Q: A phenylalanine on one of the target's helices sits among methionines, other aromatic rings and lysine-rich loops. The target is a DNA/RNA-binding protein Alba-like domain-containing protein from Dinophyceae. What does this site ask of a minibinder?

Target sequence: MSTMEMKVSMKKGIGFYIRAAASFLKGVEAKEAVEASEGKEGKEAMEAKAPVDELKISGLGEAINTAVTAATRAEADGLGTITKVETAYPDMSNGRGCAQIFITLKRKA

Starting binder: GATLEEIWARMVYMEFEFTEENLEEIVKEFKAMGATEEQIEELSDEFGDFMVIVLKAAGWKVEEEQ

A model of the two together, with the target as the first chain:
């Protein structure tokens, strides 16, 4: 069982996180080297990245909207199911609290 | 070499798996992908600080202006 933690922030656009969640839940296919020759050698083959079994998306403050959006889009696209939503209010370095969400998705087999 | 889309998808895994302990493995994976300088510049726009970390560890000169 594999778990990926995707901590979202406002430094990247929401499209990045939507694509990232999809990549984690779908995996990435291996890339074969071009070894169609007698050299029979694919040294620069790139290994597959297996789909993760579980994706944990979290966000602080303004990034909560991003976290919810990425999670719900992945579920709407049939890539996984949201199984848990947790919240927290951690202290920040400025002495004030900040809302936080944690969303767990289980990959759809 | 790999296409930009293929490198992008793998960079996403690397960014979210990153720890100080696995940085050397990440750098090896990055070098194996054979990204061109043009691809690196485009990826830098999306990966930001993570790309800087990887490039410095791989031995590239990275401009850091204050």
């Amino acid at each position: 069982m594999s778990t990926m933690e995707m901590k979202v922030s406002m430094k990247k656009g929401i499209g990045f996180y939507i694509r990232a969640a999809a990549s984690f839940l779908k995996g990435v296919e291996a890339k074969e080297a071009v070894e169609a020759s007698e050299g029979k050698e694919g040294k620069e083959a790139m290994e597959a990245k297996a789909p993760v079994d579980e994706l944990k998306i979290s966000g602080l403050g303004e990034a909560i909207n991003t976290a919810v959006t990425a999670a719900t889009r992945a579920e709407a696209d049939g890539l996984g199911t949201i199984t848990k939503v947790e919240t927290a209010y951690p202290d920040m370095s400025n002495g004030r609290g900040c809302a936080q969400i944690f969303i767990t998705l289980k990959r759809k087999a | 070499g790999a296409t930009l889309e293929e490198i992008w998808a793998r960079m996403v895994y690397m960014e979210f798996e990153f720890t100080e302990e696995n940085l050397e493995e990440i750098v090896k994976e990055f070098k194996a992908m054979g990204a061109t300088e043009e691809q690196i510049e485009e990826l830098s726009d999306e990966f930001g600080d993570f790309m800087v970390i990887v490039l410095k560890a791989a031995g590239w000169k990275v401009e850091e202006e204050q």

A: The structures and outcomes here are all computed, so they are plausible but unconfirmed by measurement. Each trial is compared with the template, the best design so far.

Q: What about W8Y+F16I+F47M? All three original rings touch target Phe16. Binder Trp8 also meets target Arg19 and Ala20, and the binder's own Phe16 meets target Met6, Tyr17 and Phe24.

A: It ranks far worse. No reliable binding arrangement emerges. Shrinking three aromatic side chains probably weakens the hydrophobic packing, though no single mutation can be blamed.

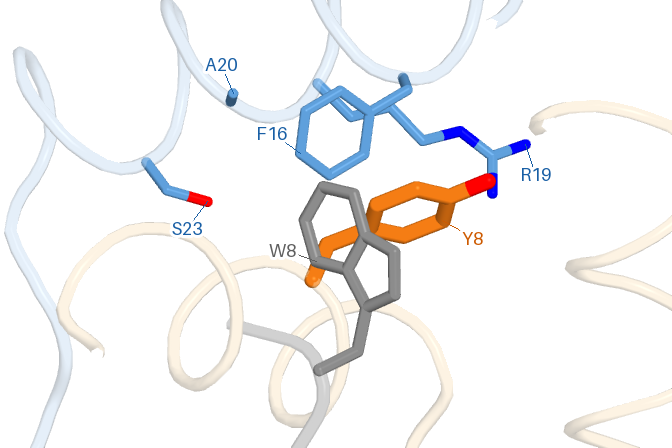
W8Y beside target Phe16, Arg19 and Ala20, with the old side chain gray, the new one orange and target residues blue. These views use one predicted model apiece and draw its polar contacts as dashes; the discussion ignores those that don't recur across predictions.

Q: And Y13D+F16V+M33E? Besides binder Phe16, this replaces Met33, which touches target Met46, and Tyr13, which contacts target Met4, Phe24, Val28 and Lys49 and hydrogen-bonds to the backbone of Ser23 and Ala50.

A: This is expected to be a much weaker binder. Its placement is uncertain, perhaps because two acids and a short valine cover the nonpolar surface poorly.

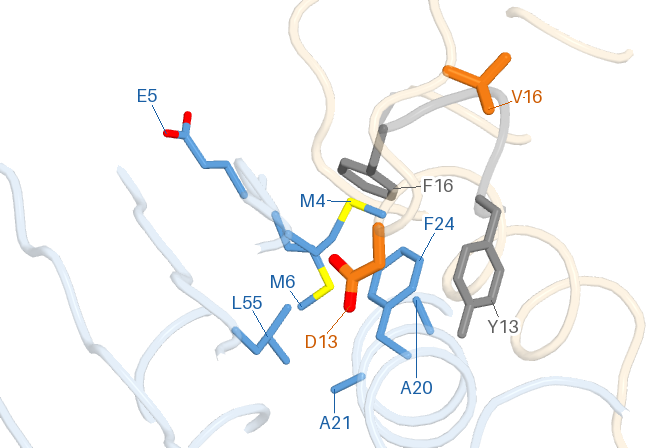
Y13D+F16V laid onto the template's pose, near target Met4, Met6 and Phe24.

Q: What does F16K do alone, replacing the ring that lies against target Met6, Phe16, Tyr17 and Phe24?

A: It ranks far worse. The complex is no longer well defined, likely because a charge is costly among those hydrophobic groups.

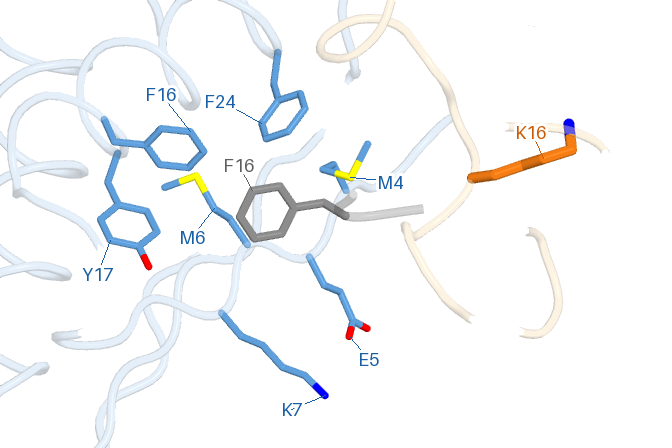
F16K overlaid on the template's pose, with target Met6, Phe16, Tyr17 and Phe24.

Q: How about A2L+A9P+V12A? Binder Ala2 touches target Met46, Ala9 touches target Val28, and Val12 touches target Phe16, Ala20 and Phe24.

A: The combination ranks far worse. It has no dependable pose, so contacts cannot show which mutation matters.

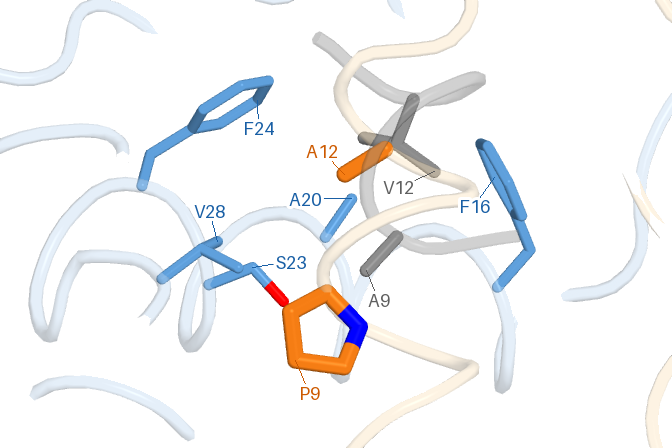
A9P+V12A near target Phe16, Ala20, Phe24 and Val28.

Q: And Y13W+F16N+D49E? Binder Tyr13 and Phe16 share target Phe24, while binder Asp49 has no steady partner.

A: It ranks about the same, so the template stays. Trp13 keeps tyrosine's packing partners, adds target Ser23 and Val52, and hydrogen-bonds to Ser23. Asn16 touches target Phe24 and bonds to the backbone of target Glu5, while Glu49 stays free. These gains may offset the lost ring.

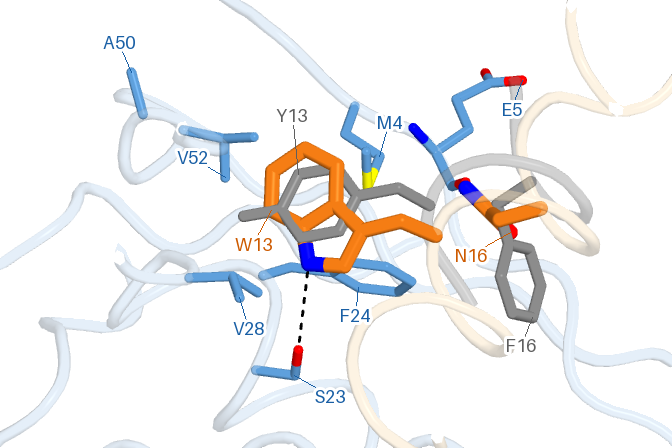
Y13W+F16N with target Glu5, Ser23, Phe24 and Val52.

Q: What happens with R10D+V12I+E17D? Binder Arg10 lies against target Val28 and Met46 and bonds to the backbone of Glu29 and Glu47. Binder Val12 faces the target helix, and Glu17 touches target Met4.

A: A much weaker binder is expected. No clear docking remains. Aspartate cannot donate arginine's hydrogen bonds, which is one possible cause.

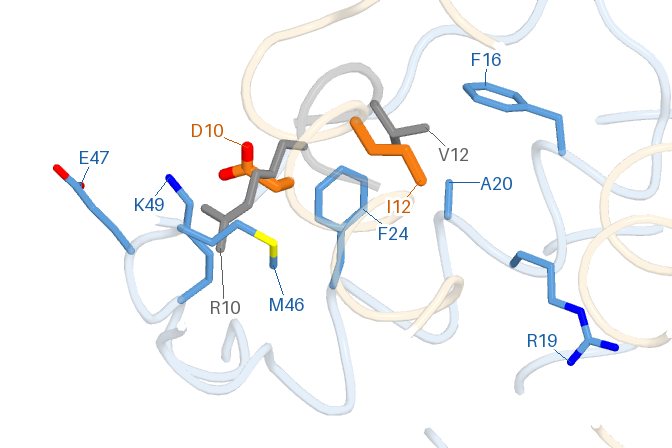
R10D+V12I near target Phe24, Met46 and Glu47.

Q: And E46D? Binder Glu46, in the third helix, only grazes target Lys12, Phe16 and Arg19.

A: The ranking is essentially unchanged, and the mutation is not kept. Asp46 makes a backbone hydrogen bond with target Lys12, touches Phe16 and forms a salt bridge with Arg19. The contacts do not explain why no gain follows.

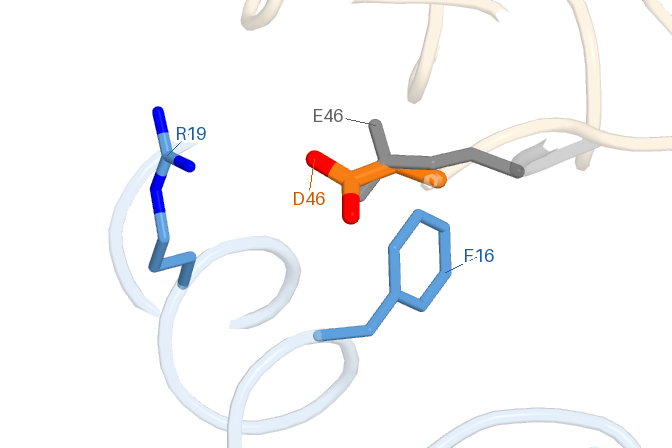
E46D beside target Phe16 and Arg19.

Q: What about Y13Q+E29Y+M33V? Along with binder Tyr13, this changes two second-helix residues: Glu29, paired with target Lys49, and Met33, against target Met46.

A: It ranks worse. Gln13 retains only target Phe24 and Lys49, and neither Tyr29 nor Val33 holds a contact. The smaller interface probably accounts for the drop.

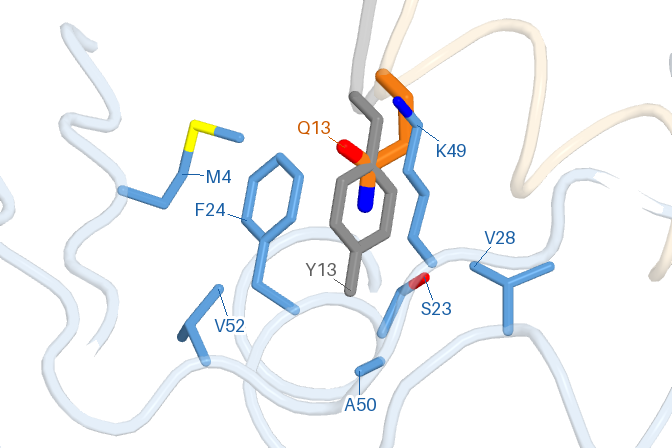
Y13Q among target Met4, Phe24, Val28 and Lys49.

Q: How does F16L fare, with leucine replacing the ring beside target Met6 and Tyr17?

A: It ranks far worse. The binder cannot be placed with confidence, suggesting that hydrophobicity alone does not replace the ring's reach and flat shape.

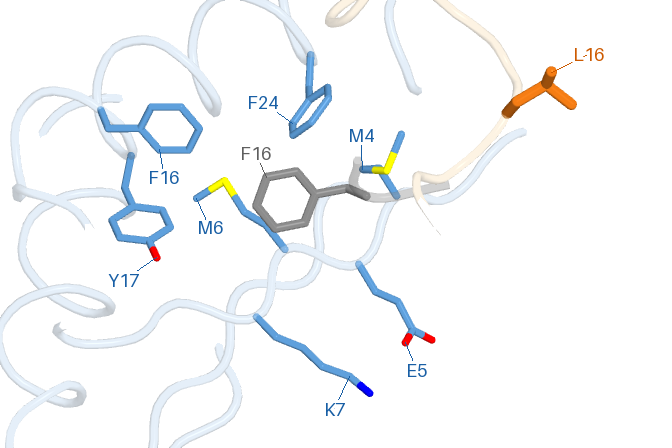
F16L superimposed on the template's pose, near target Met6, Tyr17 and Phe24.

Q: And A9W, where the binder's alanine rests on target Val28?

A: This is expected to be a much weaker binder. No convincing complex forms, possibly because the indole is too bulky for this spot.

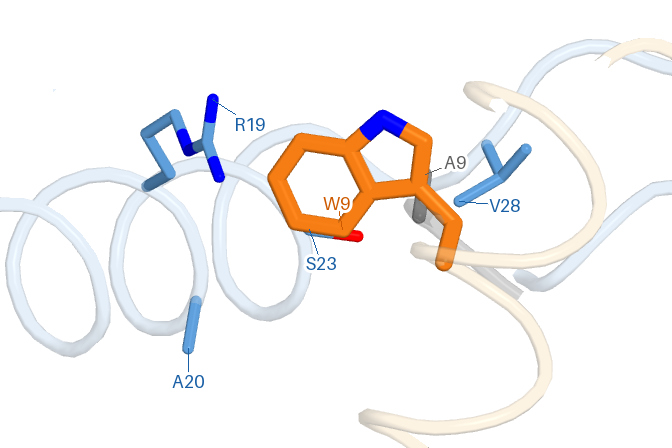
A9W near target Arg19, Ser23 and Val28.

Q: What about A9P alone, at that same contact with target Val28?

A: It ranks better and becomes the template. Pro9 still touches target Val28, so the contacts leave the gain unexplained. Its compact ring may fit snugly or restrain the backbone, although proline often disrupts helices.

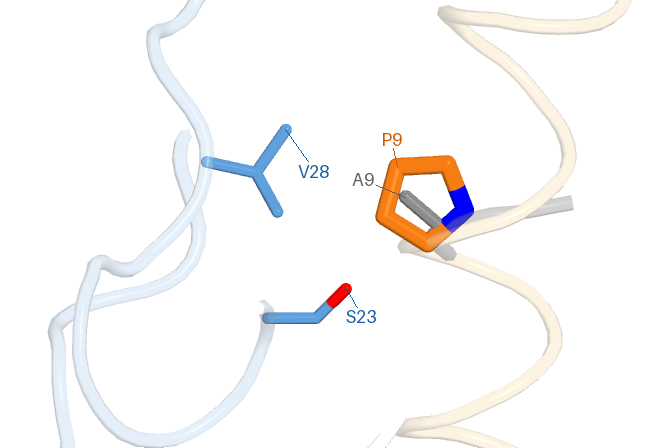
A9P beside target Ser23 and Val28.

Q: And V12A+Y13W+E17Q? In the first helix, binder Val12 touches target Phe16, Ala20 and Phe24, Tyr13 sits among target Met4, Phe24, Val28 and Lys49, and Glu17 touches target Met4.

A: A stronger binder is expected, and all three mutations join the template. Ala12 keeps only target Phe24, and Gln17 keeps target Met4. Trp13 gives up tyrosine's hydrogen bonds but adds packing against target Ser23 and Gly27. The broader ring may help, though its share is not isolated.

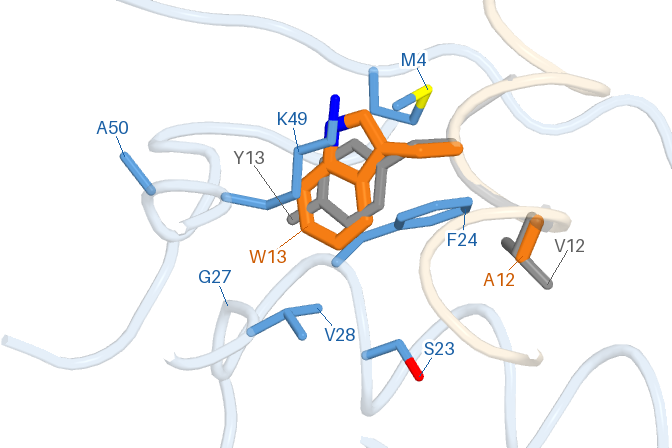
V12A+Y13W with target Met4, Ser23, Phe24 and Gly27.

Q: What does F16P do, where the binder's ring still meets target Met6, Phe16, Tyr17 and Phe24?

A: It ranks far worse. Pro16 reaches only target Met4, and binder Ala12 loses target Phe24. Proline probably leaves the aromatic patch uncovered and may distort the helix.

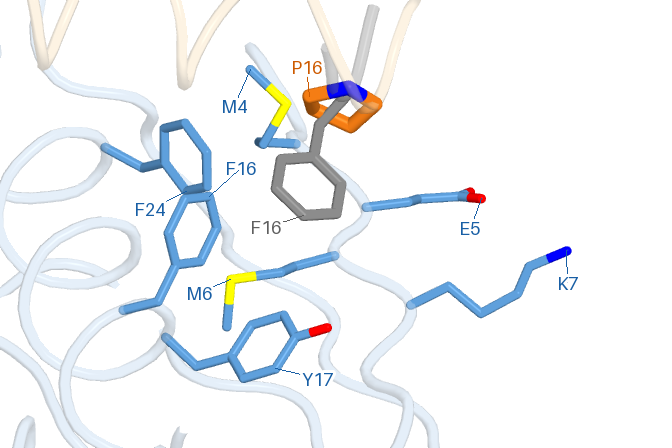
F16P near target Met4, Met6, Tyr17 and Phe24.

Q: How about W13E+G34E+E46Y? Binder Trp13 covers the area around target Phe24 and Val28, loop residue Gly34 has a backbone hydrogen bond with target Lys43, and Glu46 is at the fringe.

A: It is expected to be a much weaker binder. Glu13 keeps target Met4 and Phe24 and pairs with Lys49, but loses Ser23, Gly27 and Val28. Binder Glu34 approaches target Glu44, and Tyr46 remains marginal. Lost packing and charge repulsion could both contribute.

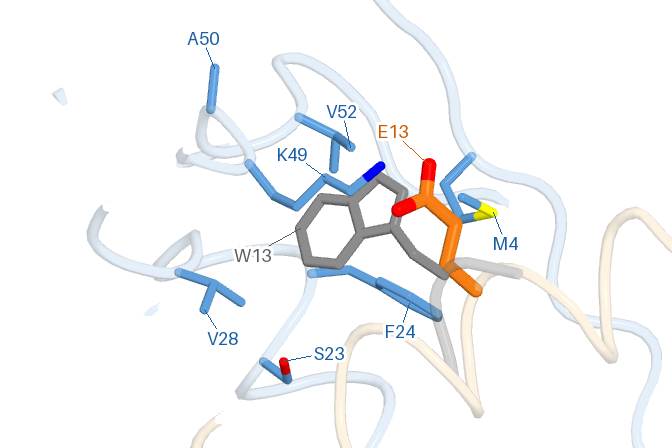
W13E among target Met4, Phe24, Val28 and Lys49.

Q: And F16K on this template, replacing the ring on the target's aromatic patch with binder Trp13 now nearby?

A: Again it ranks far worse. No trustworthy pose appears, so the newer mutations apparently cannot compensate for lysine here.

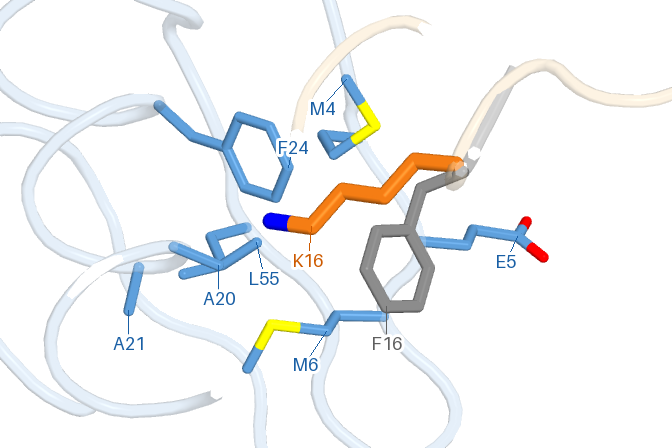
F16K laid onto the template's pose, beside target Met4, Met6 and Phe24.

Q: What about A2L+E46D+W60Y? Binder Ala2 now just brushes target Lys43 and Met46, Glu46 grazes target Lys12, Phe16 and Arg19, and loop residue Trp60 has no lasting contact.

A: It ranks better and becomes the template. Leu2 lies against target Lys31, binder Asp46 and Phe47 make backbone hydrogen bonds with target Lys12, and Tyr60 stays unengaged. Since E46D alone was neutral earlier, the gain may depend on the other mutations or the changed template.

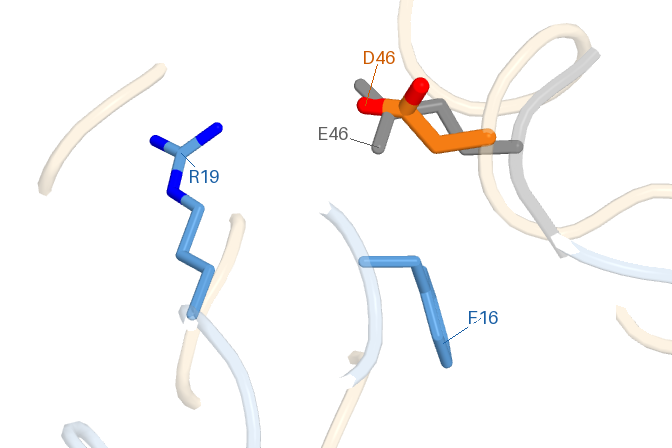
E46D with target Phe16 and Arg19.

Q: Which design is best overall?

A: The one carrying A2L+A9P+V12A+Y13W+E17Q+E46D+W60Y, which ranks far better than the start and has a confidently predicted interface. It includes A2L+A9P+V12A, which ranks far worse on the starting design, so a mutation's effect depends on the rest of the sequence.

Final binder: GLTLEEIWPRMAWMEFQFTEENLEEIVKEFKAMGATEEQIEELSDDFGDFMVIVLKAAGYKVEEEQ

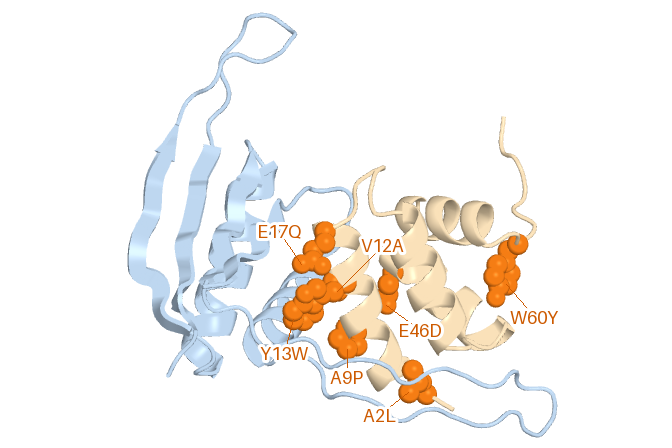
The whole final complex, with the target pale blue, the binder pale orange and side chains that differ from the start as orange spheres.

Q: So what does this target want from a binder?

A: The predictions favor a first helix with large aromatics at binder positions 8, 13 and 16, covering the surface around target Phe16 and Phe24, and compact residues at 9 and 12. Binder Phe16 is sensitive: only asparagine, in a variant that also gains Trp13, replaces it without loss.

Around that core, the favored design keeps binder Arg10 bonded to the target's loop backbone and Met33 against target Met46. Binder Glu5, Glu6, Glu15 and Glu29 pair with target Arg19, Lys31, Lys12 and Lys49, respectively, though none of these contacts is tested alone. The predictions argue against lysine, leucine or proline at binder position 16 and tryptophan at 9, and, from combined mutations only, against acids at 10 or 13 and glutamine at 13.